# Notebook: a minibinder along a strand edge of a PepSY domain

## The surface being covered

The binder lies along one strand of its target, pairing backbone to backbone, and reaches past it to a cluster of tyrosines and a nearby loop. The target is a PepSY domain-containing protein from a Prevotella species, and the sequence used may be one domain of it. Everything here is computed, not measured: a structure prediction model supplied the poses, and each effect came from comparing how it rated the interfaces. Whether any of these designs binds is unknown.

Target sequence: MVIEMNTEYDKSEIIGYREDCSYHHSPYTYSYEYNTEGYLIKSWATFYGNMRVGKMIEYDANGFKIKETDFDAPYKFSVTDLVNKMQKDYHIDLMDKQNVFSINRFDHKDLRTAYYEVIVYGNSCAQKIFYYLDGTTGELLFKTSRNFGDEGMKGQEFPFDEYLRKKEGK

Starting binder, 83 residues: MRPMSEEFRRIIEAVLSIPEFRDFGSPFAEQIQVGPTRTADVFRERRTTPGGTVQSFMASVDEDGEERTITVWRWVEPADDDD

The predicted pose of the binder on its target:
């Protein structure tokens, strides 16, 4: 099927289109970029808005894959494993968006550390609980909390820096 | 070839048809009608790039437990040629 993009304006001005699809009951967002003719050139997914997951696929004009980027590759402990562990060990349902302030993961090549950062709400809307889990094994590396005031965490040590300081200082 | 869905295409066509898309004015937020029962929150803004000025026009539709955000990029003329 060929879709013609019928615009009332000069089509030569258009660079491209992006579609971001999400569902109220899911923390996943599915993103698609299209060329000016309305054909898909890139697709990817995120978990809680910022954490890229799965494969980003890029396509040529004929619809053939020309590149794949596997965002899961550094993390043998999968997002599914993370969801299961947080529910089993800490009774936190990461699929319920009301529980979660943010979730990210990082491949810190200088520290040779891949890890997840899970931030959930504590006993109040101001309290945040931070879980750092190893990206390969899922082992809990560090758990701490912070209270966010009007200026967030201003004047407070970032939780991952606290972890590194305590790990090094012992 | 992998075409966009018919639903997304219809939403794009509605967005491209509004006067605010054709206007190169200041960034703003507005709610617009994009179908018989569908409204969108709309933003637009400009970015200067080495290739010229690019407008980002974003519309968000939230309906039936589904949220969809559309972004359209296009080249625009400089806001002021007279200087």

The target strand runs from Ser12 to Tyr23. The binder's strand 4 paired with it, with Trp73 and Trp75 packed on the target's Ile15. The binder's helix 1 placed Phe8 and Ile12 against the target's Tyr17, and its N-terminal loop met the target's Gly38, Tyr39 and Leu40. Each step below changed the incumbent, the best design so far.

## Helix 1 and the C-terminal tail

**Step 1.** Phe8 to Tyr, Ile12 to Glu and Arg68 to Gln, binding outlook: likely strongly negative. The incumbent stayed. Phe8 had packed on the target's Tyr17, Glu19 and Tyr34, and Ile12 on Tyr17. Arg68, on strand 4, had a salt bridge with the target's Glu19. The model gave no dependable pose for the variant, so its new contacts can't be read. One plausible factor is the charge that Glu12 brought to a greasy contact, but the three mutations were not separated.

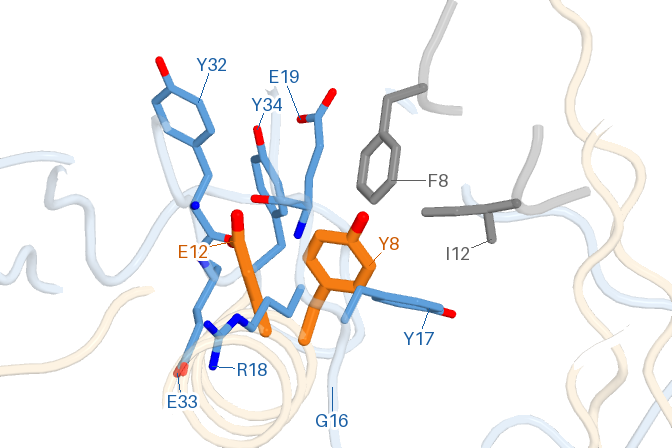
Phe8 to Tyr and Ile12 to Glu, laid onto the earlier design's pose, near the target's Tyr17, Glu19 and Tyr34; old side chains are gray, new ones orange and target residues blue. In every panel, a dashed line is a polar contact in that particular model; a bond that most other predictions lack is treated as absent in the text.

**Step 2.** With Phe8 to Met, the binder was expected to bind more tightly, and the variant became the incumbent. Met8 kept the packing on the target's Glu19 and Tyr34 but gave up Tyr17. Elsewhere, the binder's Arg74 lost its salt bridge with the target's Glu13, while Arg2 gained a hydrogen bond to Tyr59. Met is nonpolar like Phe, which probably let it hold the greasy contact with Tyr34. This mutation was made alone, so the predicted gain belongs to it.

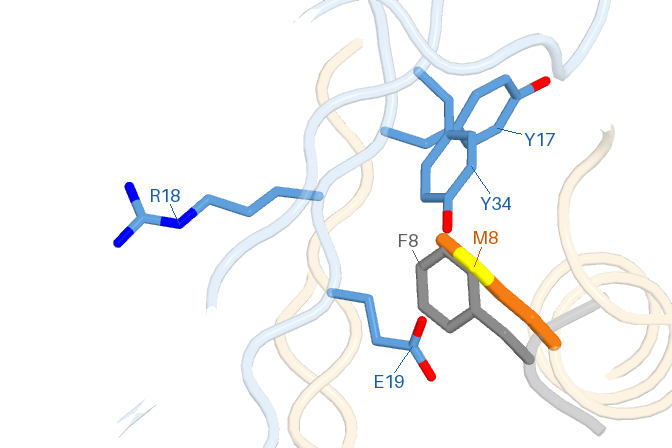
Phe8 to Met, with the target's Tyr17, Glu19 and Tyr34.

**Step 3.** The Ala79 to Asp variant's affinity for the target was estimated to be close to that of the incumbent, which kept Ala79. This residue sits in the loop near the binder's C-terminus. Neither side chain had a steady contact with the target, which probably explains why even a new charge made little difference.

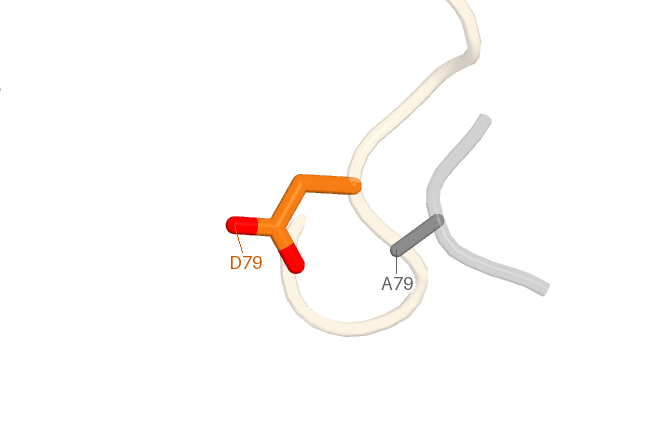
Ala79 to Asp, with the old binder laid onto the new pose and no target residue close enough to draw.

## The N-terminal loop and strand 4

**Step 4.** Pro3 to Arg, Glu7 to Asp and Trp73 to Tyr, binding outlook: likely positive. All three were carried forward. In the N-terminal loop, Arg3 packed on the target's Tyr39 just as Pro3 had. Position 7, on helix 1, touched nothing before or after. On strand 4, Tyr73 kept its backbone hydrogen bonds with the target's Ile15 and Gly16 and its packing on Ile15 and Arg18, but no longer packed on Gly16 or Tyr17. Some contacts elsewhere were gained and others lost. They don't explain the improvement, nor show which mutation brought it.

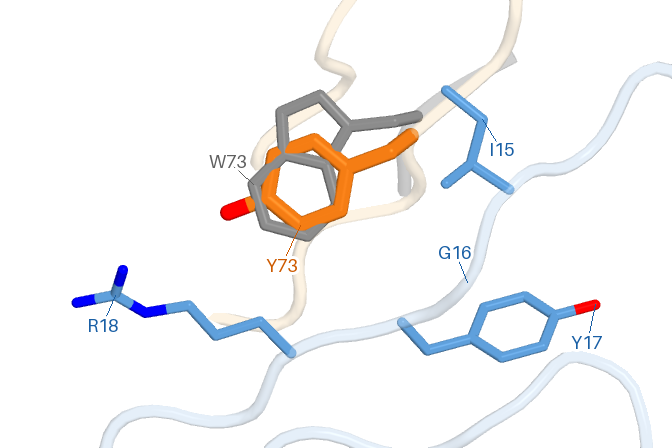
Trp73 to Tyr, with the target's Ile15, Gly16, Tyr17 and Arg18.

**Step 5.** With Asp62 to Thr and Glu67 to Asn, the binder was expected to bind about as tightly as before, and the incumbent stayed. Asp62, on strand 3, had a hydrogen bond to the target's His24, and Thr62 had no steady contact. Asn67, on strand 4, kept the backbone hydrogen bond with the target's Ser22. The pose shifted somewhat. The bond to His24 probably contributed little, though a small compensating effect can't be excluded.

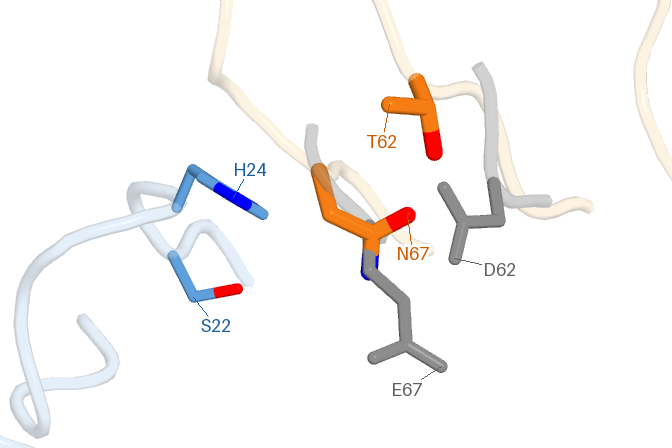
Glu67 to Asn and Asp62 to Thr, with the target's Ser22 and His24.

**Step 6.** The Arg2 to Phe, Met4 to Gln and Ser17 to Gly variant's affinity for the target was estimated to be far lower than that of the incumbent, which was kept. Arg2 had packed on the target's Leu40 and shared a backbone hydrogen bond with it; Phe2 only grazed Gly38. Met4 had packed on the target's Tyr17, Tyr34 and Gly38, with a backbone hydrogen bond to Gly38; Gln4 made just a faint contact with Tyr34. Position 17 had no steady contact either way. Polar Gln probably suits the two tyrosine rings less well than Met, but the share of each mutation is unknown.

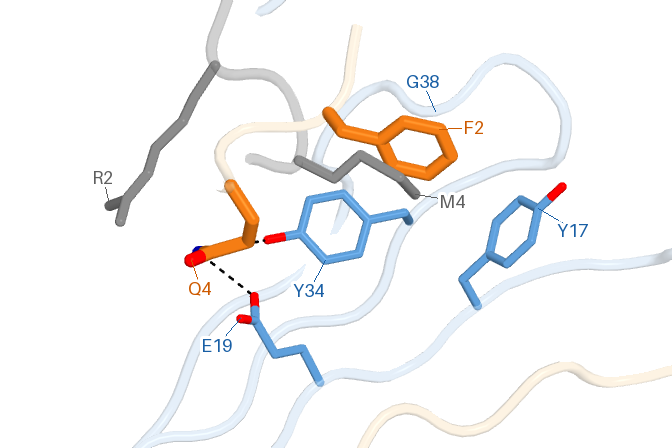
Arg2 to Phe and Met4 to Gln, with the old binder laid onto the new pose, near the target's Tyr17, Glu19, Tyr34 and Gly38.

**Step 7.** Arg22 to His, binding outlook: likely neutral. The incumbent kept Arg22. In its loop, Arg22 had packed on the target's Tyr9, and His22 found no steady contact. Since losing this contact changed so little, it was probably a minor one.

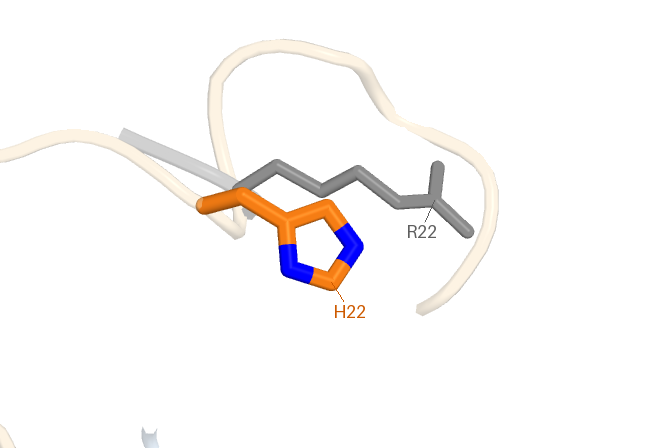
Arg22 to His, with the old binder laid onto the new pose and no target residue close enough to draw.

**Step 8.** With Met4 to Ile and Glu67 to Ile, the binder was expected to bind about as tightly as the incumbent, which stayed. Ile4 reproduced every contact of Met4: packing on the target's Tyr17, Tyr34 and Gly38, and the backbone bond with Gly38. Ile67 kept its backbone bond with the target's Ser22 and added packing on His24. Ile is nonpolar like Met, which probably explains why position 4 accepted it.

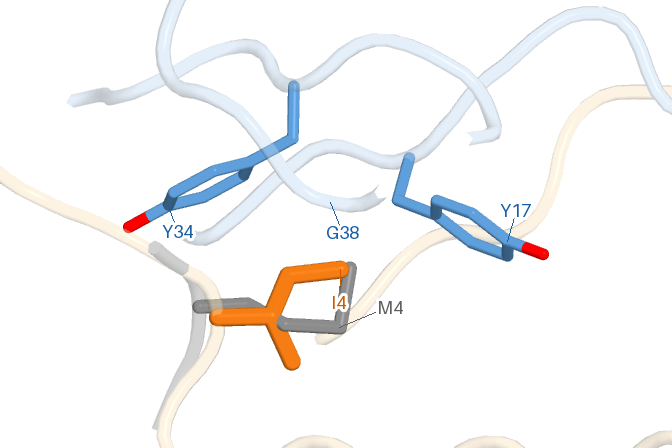
Met4 to Ile, with the target's Tyr17, Tyr34 and Gly38.

## Strand 4 and its neighbors

**Step 9.** The Ile12 to Tyr, Arg74 to Phe and Trp75 to Arg variant's affinity for the target was estimated to be far lower than that of the incumbent, which was retained. Yet Tyr12 still packed on the target's Tyr17, and Phe74 packed on Ser12, Glu13 and Ile14 where Arg74 had made only light contact. Arg75 kept both the backbone bond with the target's Glu13 and the packing on Ile15. The contacts therefore don't account for the drop. A charged Arg against greasy Ile15 may have been part of it.

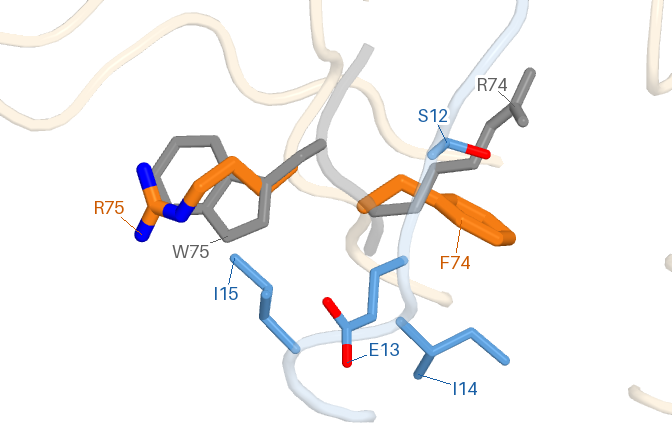
Arg74 to Phe and Trp75 to Arg, with the old binder laid onto the new pose, near the target's Ser12, Glu13, Ile14 and Ile15.

**Step 10.** Glu66 to Leu and Trp75 to Tyr, binding outlook: likely neutral. Neither was carried forward. Glu66 had packed on the target's Tyr23; Leu66 reached Cys21 and Ser22 as well. Tyr75 kept the backbone bond with the target's Glu13 and the packing on Ile15, probably because it is aromatic like Trp. The wider contact at position 66 brought no clear predicted benefit.

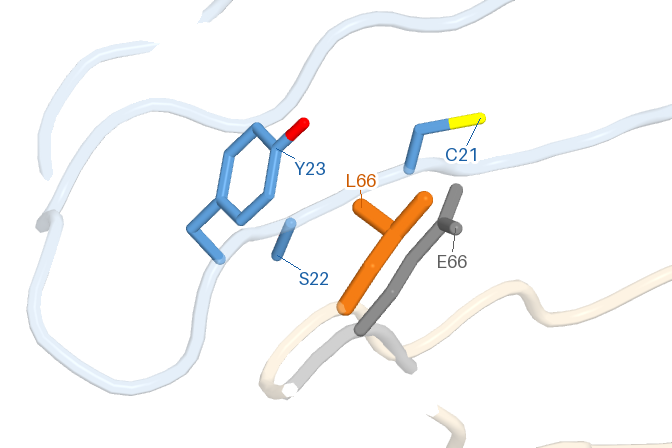
Glu66 to Leu, with the target's Cys21, Ser22 and Tyr23.

**Step 11.** With Arg22 to Lys, Thr71 to Val and Tyr73 to Phe, the binder was expected to bind about as tightly as the incumbent, which stayed. Lys22 still packed on the target's Tyr9. Val71 kept its backbone bond with the target's Arg18 and added packing on it. Phe73 kept its backbone bonds with Ile15 and Gly16 and packed on Ile15, Tyr17 and Arg18. Phe lacks only Tyr's hydroxyl, which is probably not critical there.

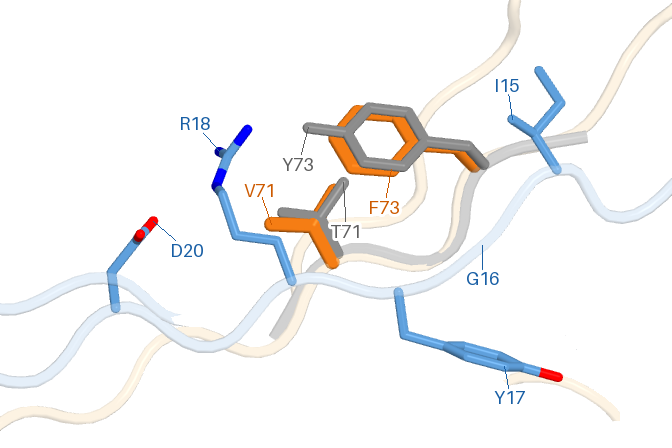
Tyr73 to Phe and Thr71 to Val, with the target's Ile15, Tyr17, Arg18 and Asp20.

**Step 12.** The Met1 to Arg and Met4 to Tyr variant's affinity for the target was estimated to be close to that of the incumbent, which was kept. Arg1 gained a hydrogen bond to the target's Tyr39 and still packed on Tyr39 and Asn62, but lost Gly63. Tyr4 held all of Met4's contacts. Its aromatic ring probably suits the target's tyrosines about as well as Met did.

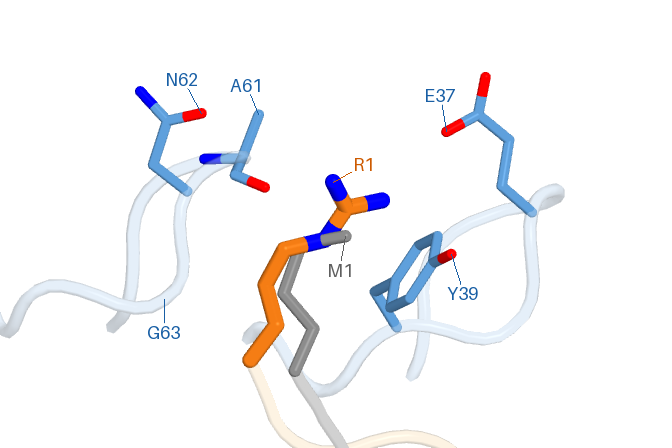
Met1 to Arg, with the target's Tyr39, Asn62 and Gly63.

**Step 13.** Tyr73 to Met, binding outlook: likely neutral. The incumbent kept Tyr73. Met73 retained the backbone bonds with the target's Ile15 and Gly16 and the packing on Ile15, but lost Arg18. The preserved strand pairing and greasy contact probably offset that loss.

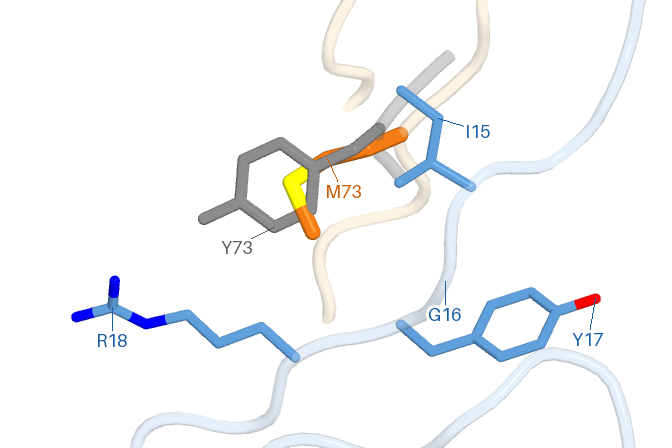
Tyr73 to Met, with the target's Ile15, Gly16, Tyr17 and Arg18.

## Helix 1 beside strand 4

**Step 14.** With Met8 to Tyr and Glu67 to Leu, the binder was expected to bind far less tightly, and the incumbent stayed. Met8 had packed on the target's Glu19 and Tyr34; Tyr8 kept only Glu19. Leu67 held its backbone bond with the target's Ser22. The binder's Ile70 also lost its packing on Glu19. Tyr is bulkier and more polar than Met, which may be why it fitted poorly, though Leu67 can't be cleared.

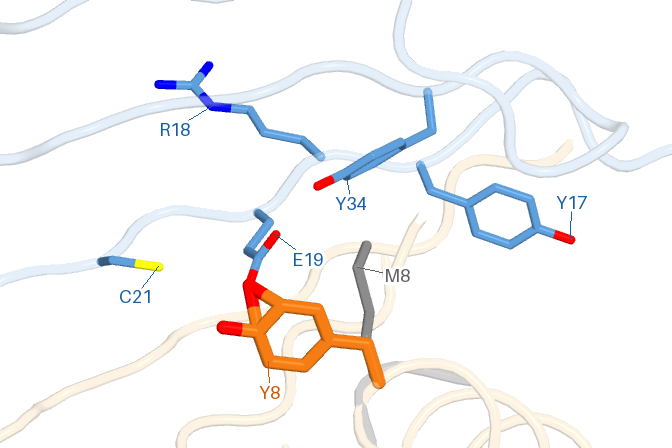
Met8 to Tyr, with the target's Glu19 and Tyr34.

**Step 15.** The Thr69 to Ile and Trp75 to Phe variant's affinity for the target was estimated to be higher than that of the incumbent, and it took over that role. Ile69 kept the backbone bond with the target's Asp20. Phe75 kept the backbone bond with Glu13 and the packing on Ile15. Nearby, the binder's Val72 gained packing on the target's Ile14, and Tyr73 on Gly16 and Tyr17. This fuller packing may have helped, but the two mutations were not separated.

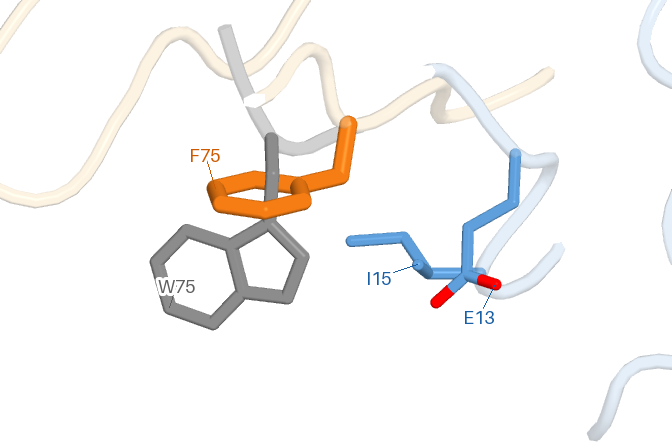
Trp75 to Phe, with the target's Glu13 and Ile15.

**Step 16.** Glu67 to Ser, Ile70 to Tyr and Glu77 to Trp, binding outlook: likely neutral. The incumbent was unchanged. Ser67 kept the backbone bond with the target's Ser22, and Tyr70 still packed on Glu19. Trp77 kept the backbone bond with the target's Lys11 and added packing on it. Arg3 lost its hydrogen bond to the target's Tyr39, which may have offset the gain.

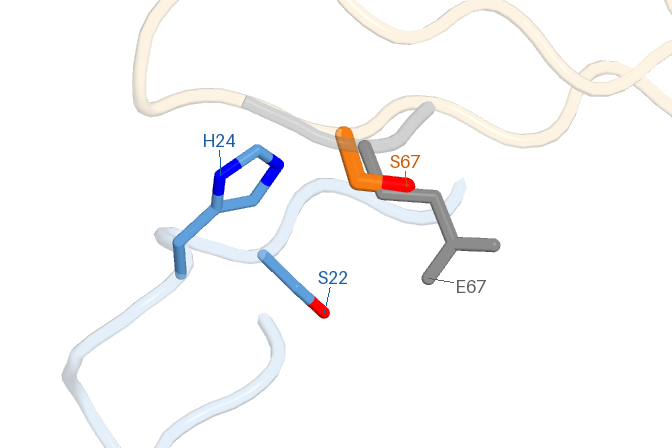
Glu67 to Ser, with the target's Ser22 and His24.

## The assembled interface

The best design was the one from step 15, predicted to bind far better than the start. It carries Pro3 to Arg, Glu7 to Asp, Phe8 to Met, Thr69 to Ile, Trp73 to Tyr and Trp75 to Phe.

Best design: MRRMSEDMRRIIEAVLSIPEFRDFGSPFAEQIQVGPTRTADVFRERRTTPGGTVQSFMASVDEDGEERIITVYRFVEPADDDD

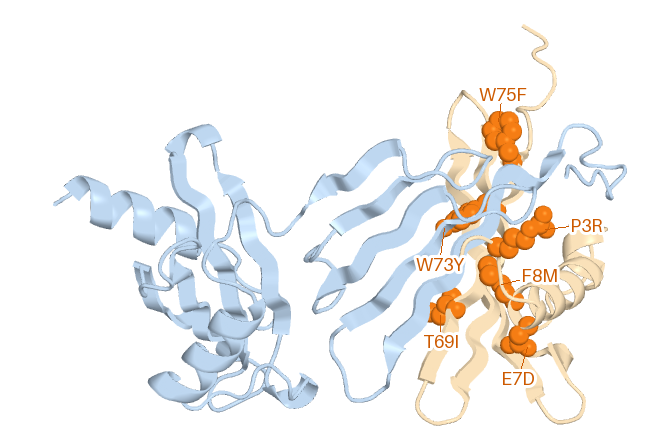
The whole complex, target pale blue and binder pale orange, with side chains that differ from the start shown as orange spheres.

## What this target wants from a binder

The predictions favor a strand that pairs along the target's Glu13 to Ser22. Positions 73 and 75 face Ile15. Position 73 took Tyr, Phe or Met, and position 75 took aromatics, while Arg75 appeared only in a variant that fell far behind.

Position 8 favors Met. Tyr there was part of two steep predicted losses, each alongside other mutations. Position 4 needs a nonpolar or aromatic side chain against the target's Tyr17 and Tyr34: Met, Ile and Tyr all served, and Gln came with a large loss. Ile12 is best kept, since both Glu and Tyr there belonged to failing sets. Arg68 is worth keeping for its salt bridge with the target's Glu19, though its removal was never tested alone.

Positions 22, 62, 66 and 79 look tolerant, as does 67, where the backbone makes the steady contact. New contacts there brought no clear predicted gain, so the effort is better spent on the greasy center around Ile15, Tyr17 and Tyr34.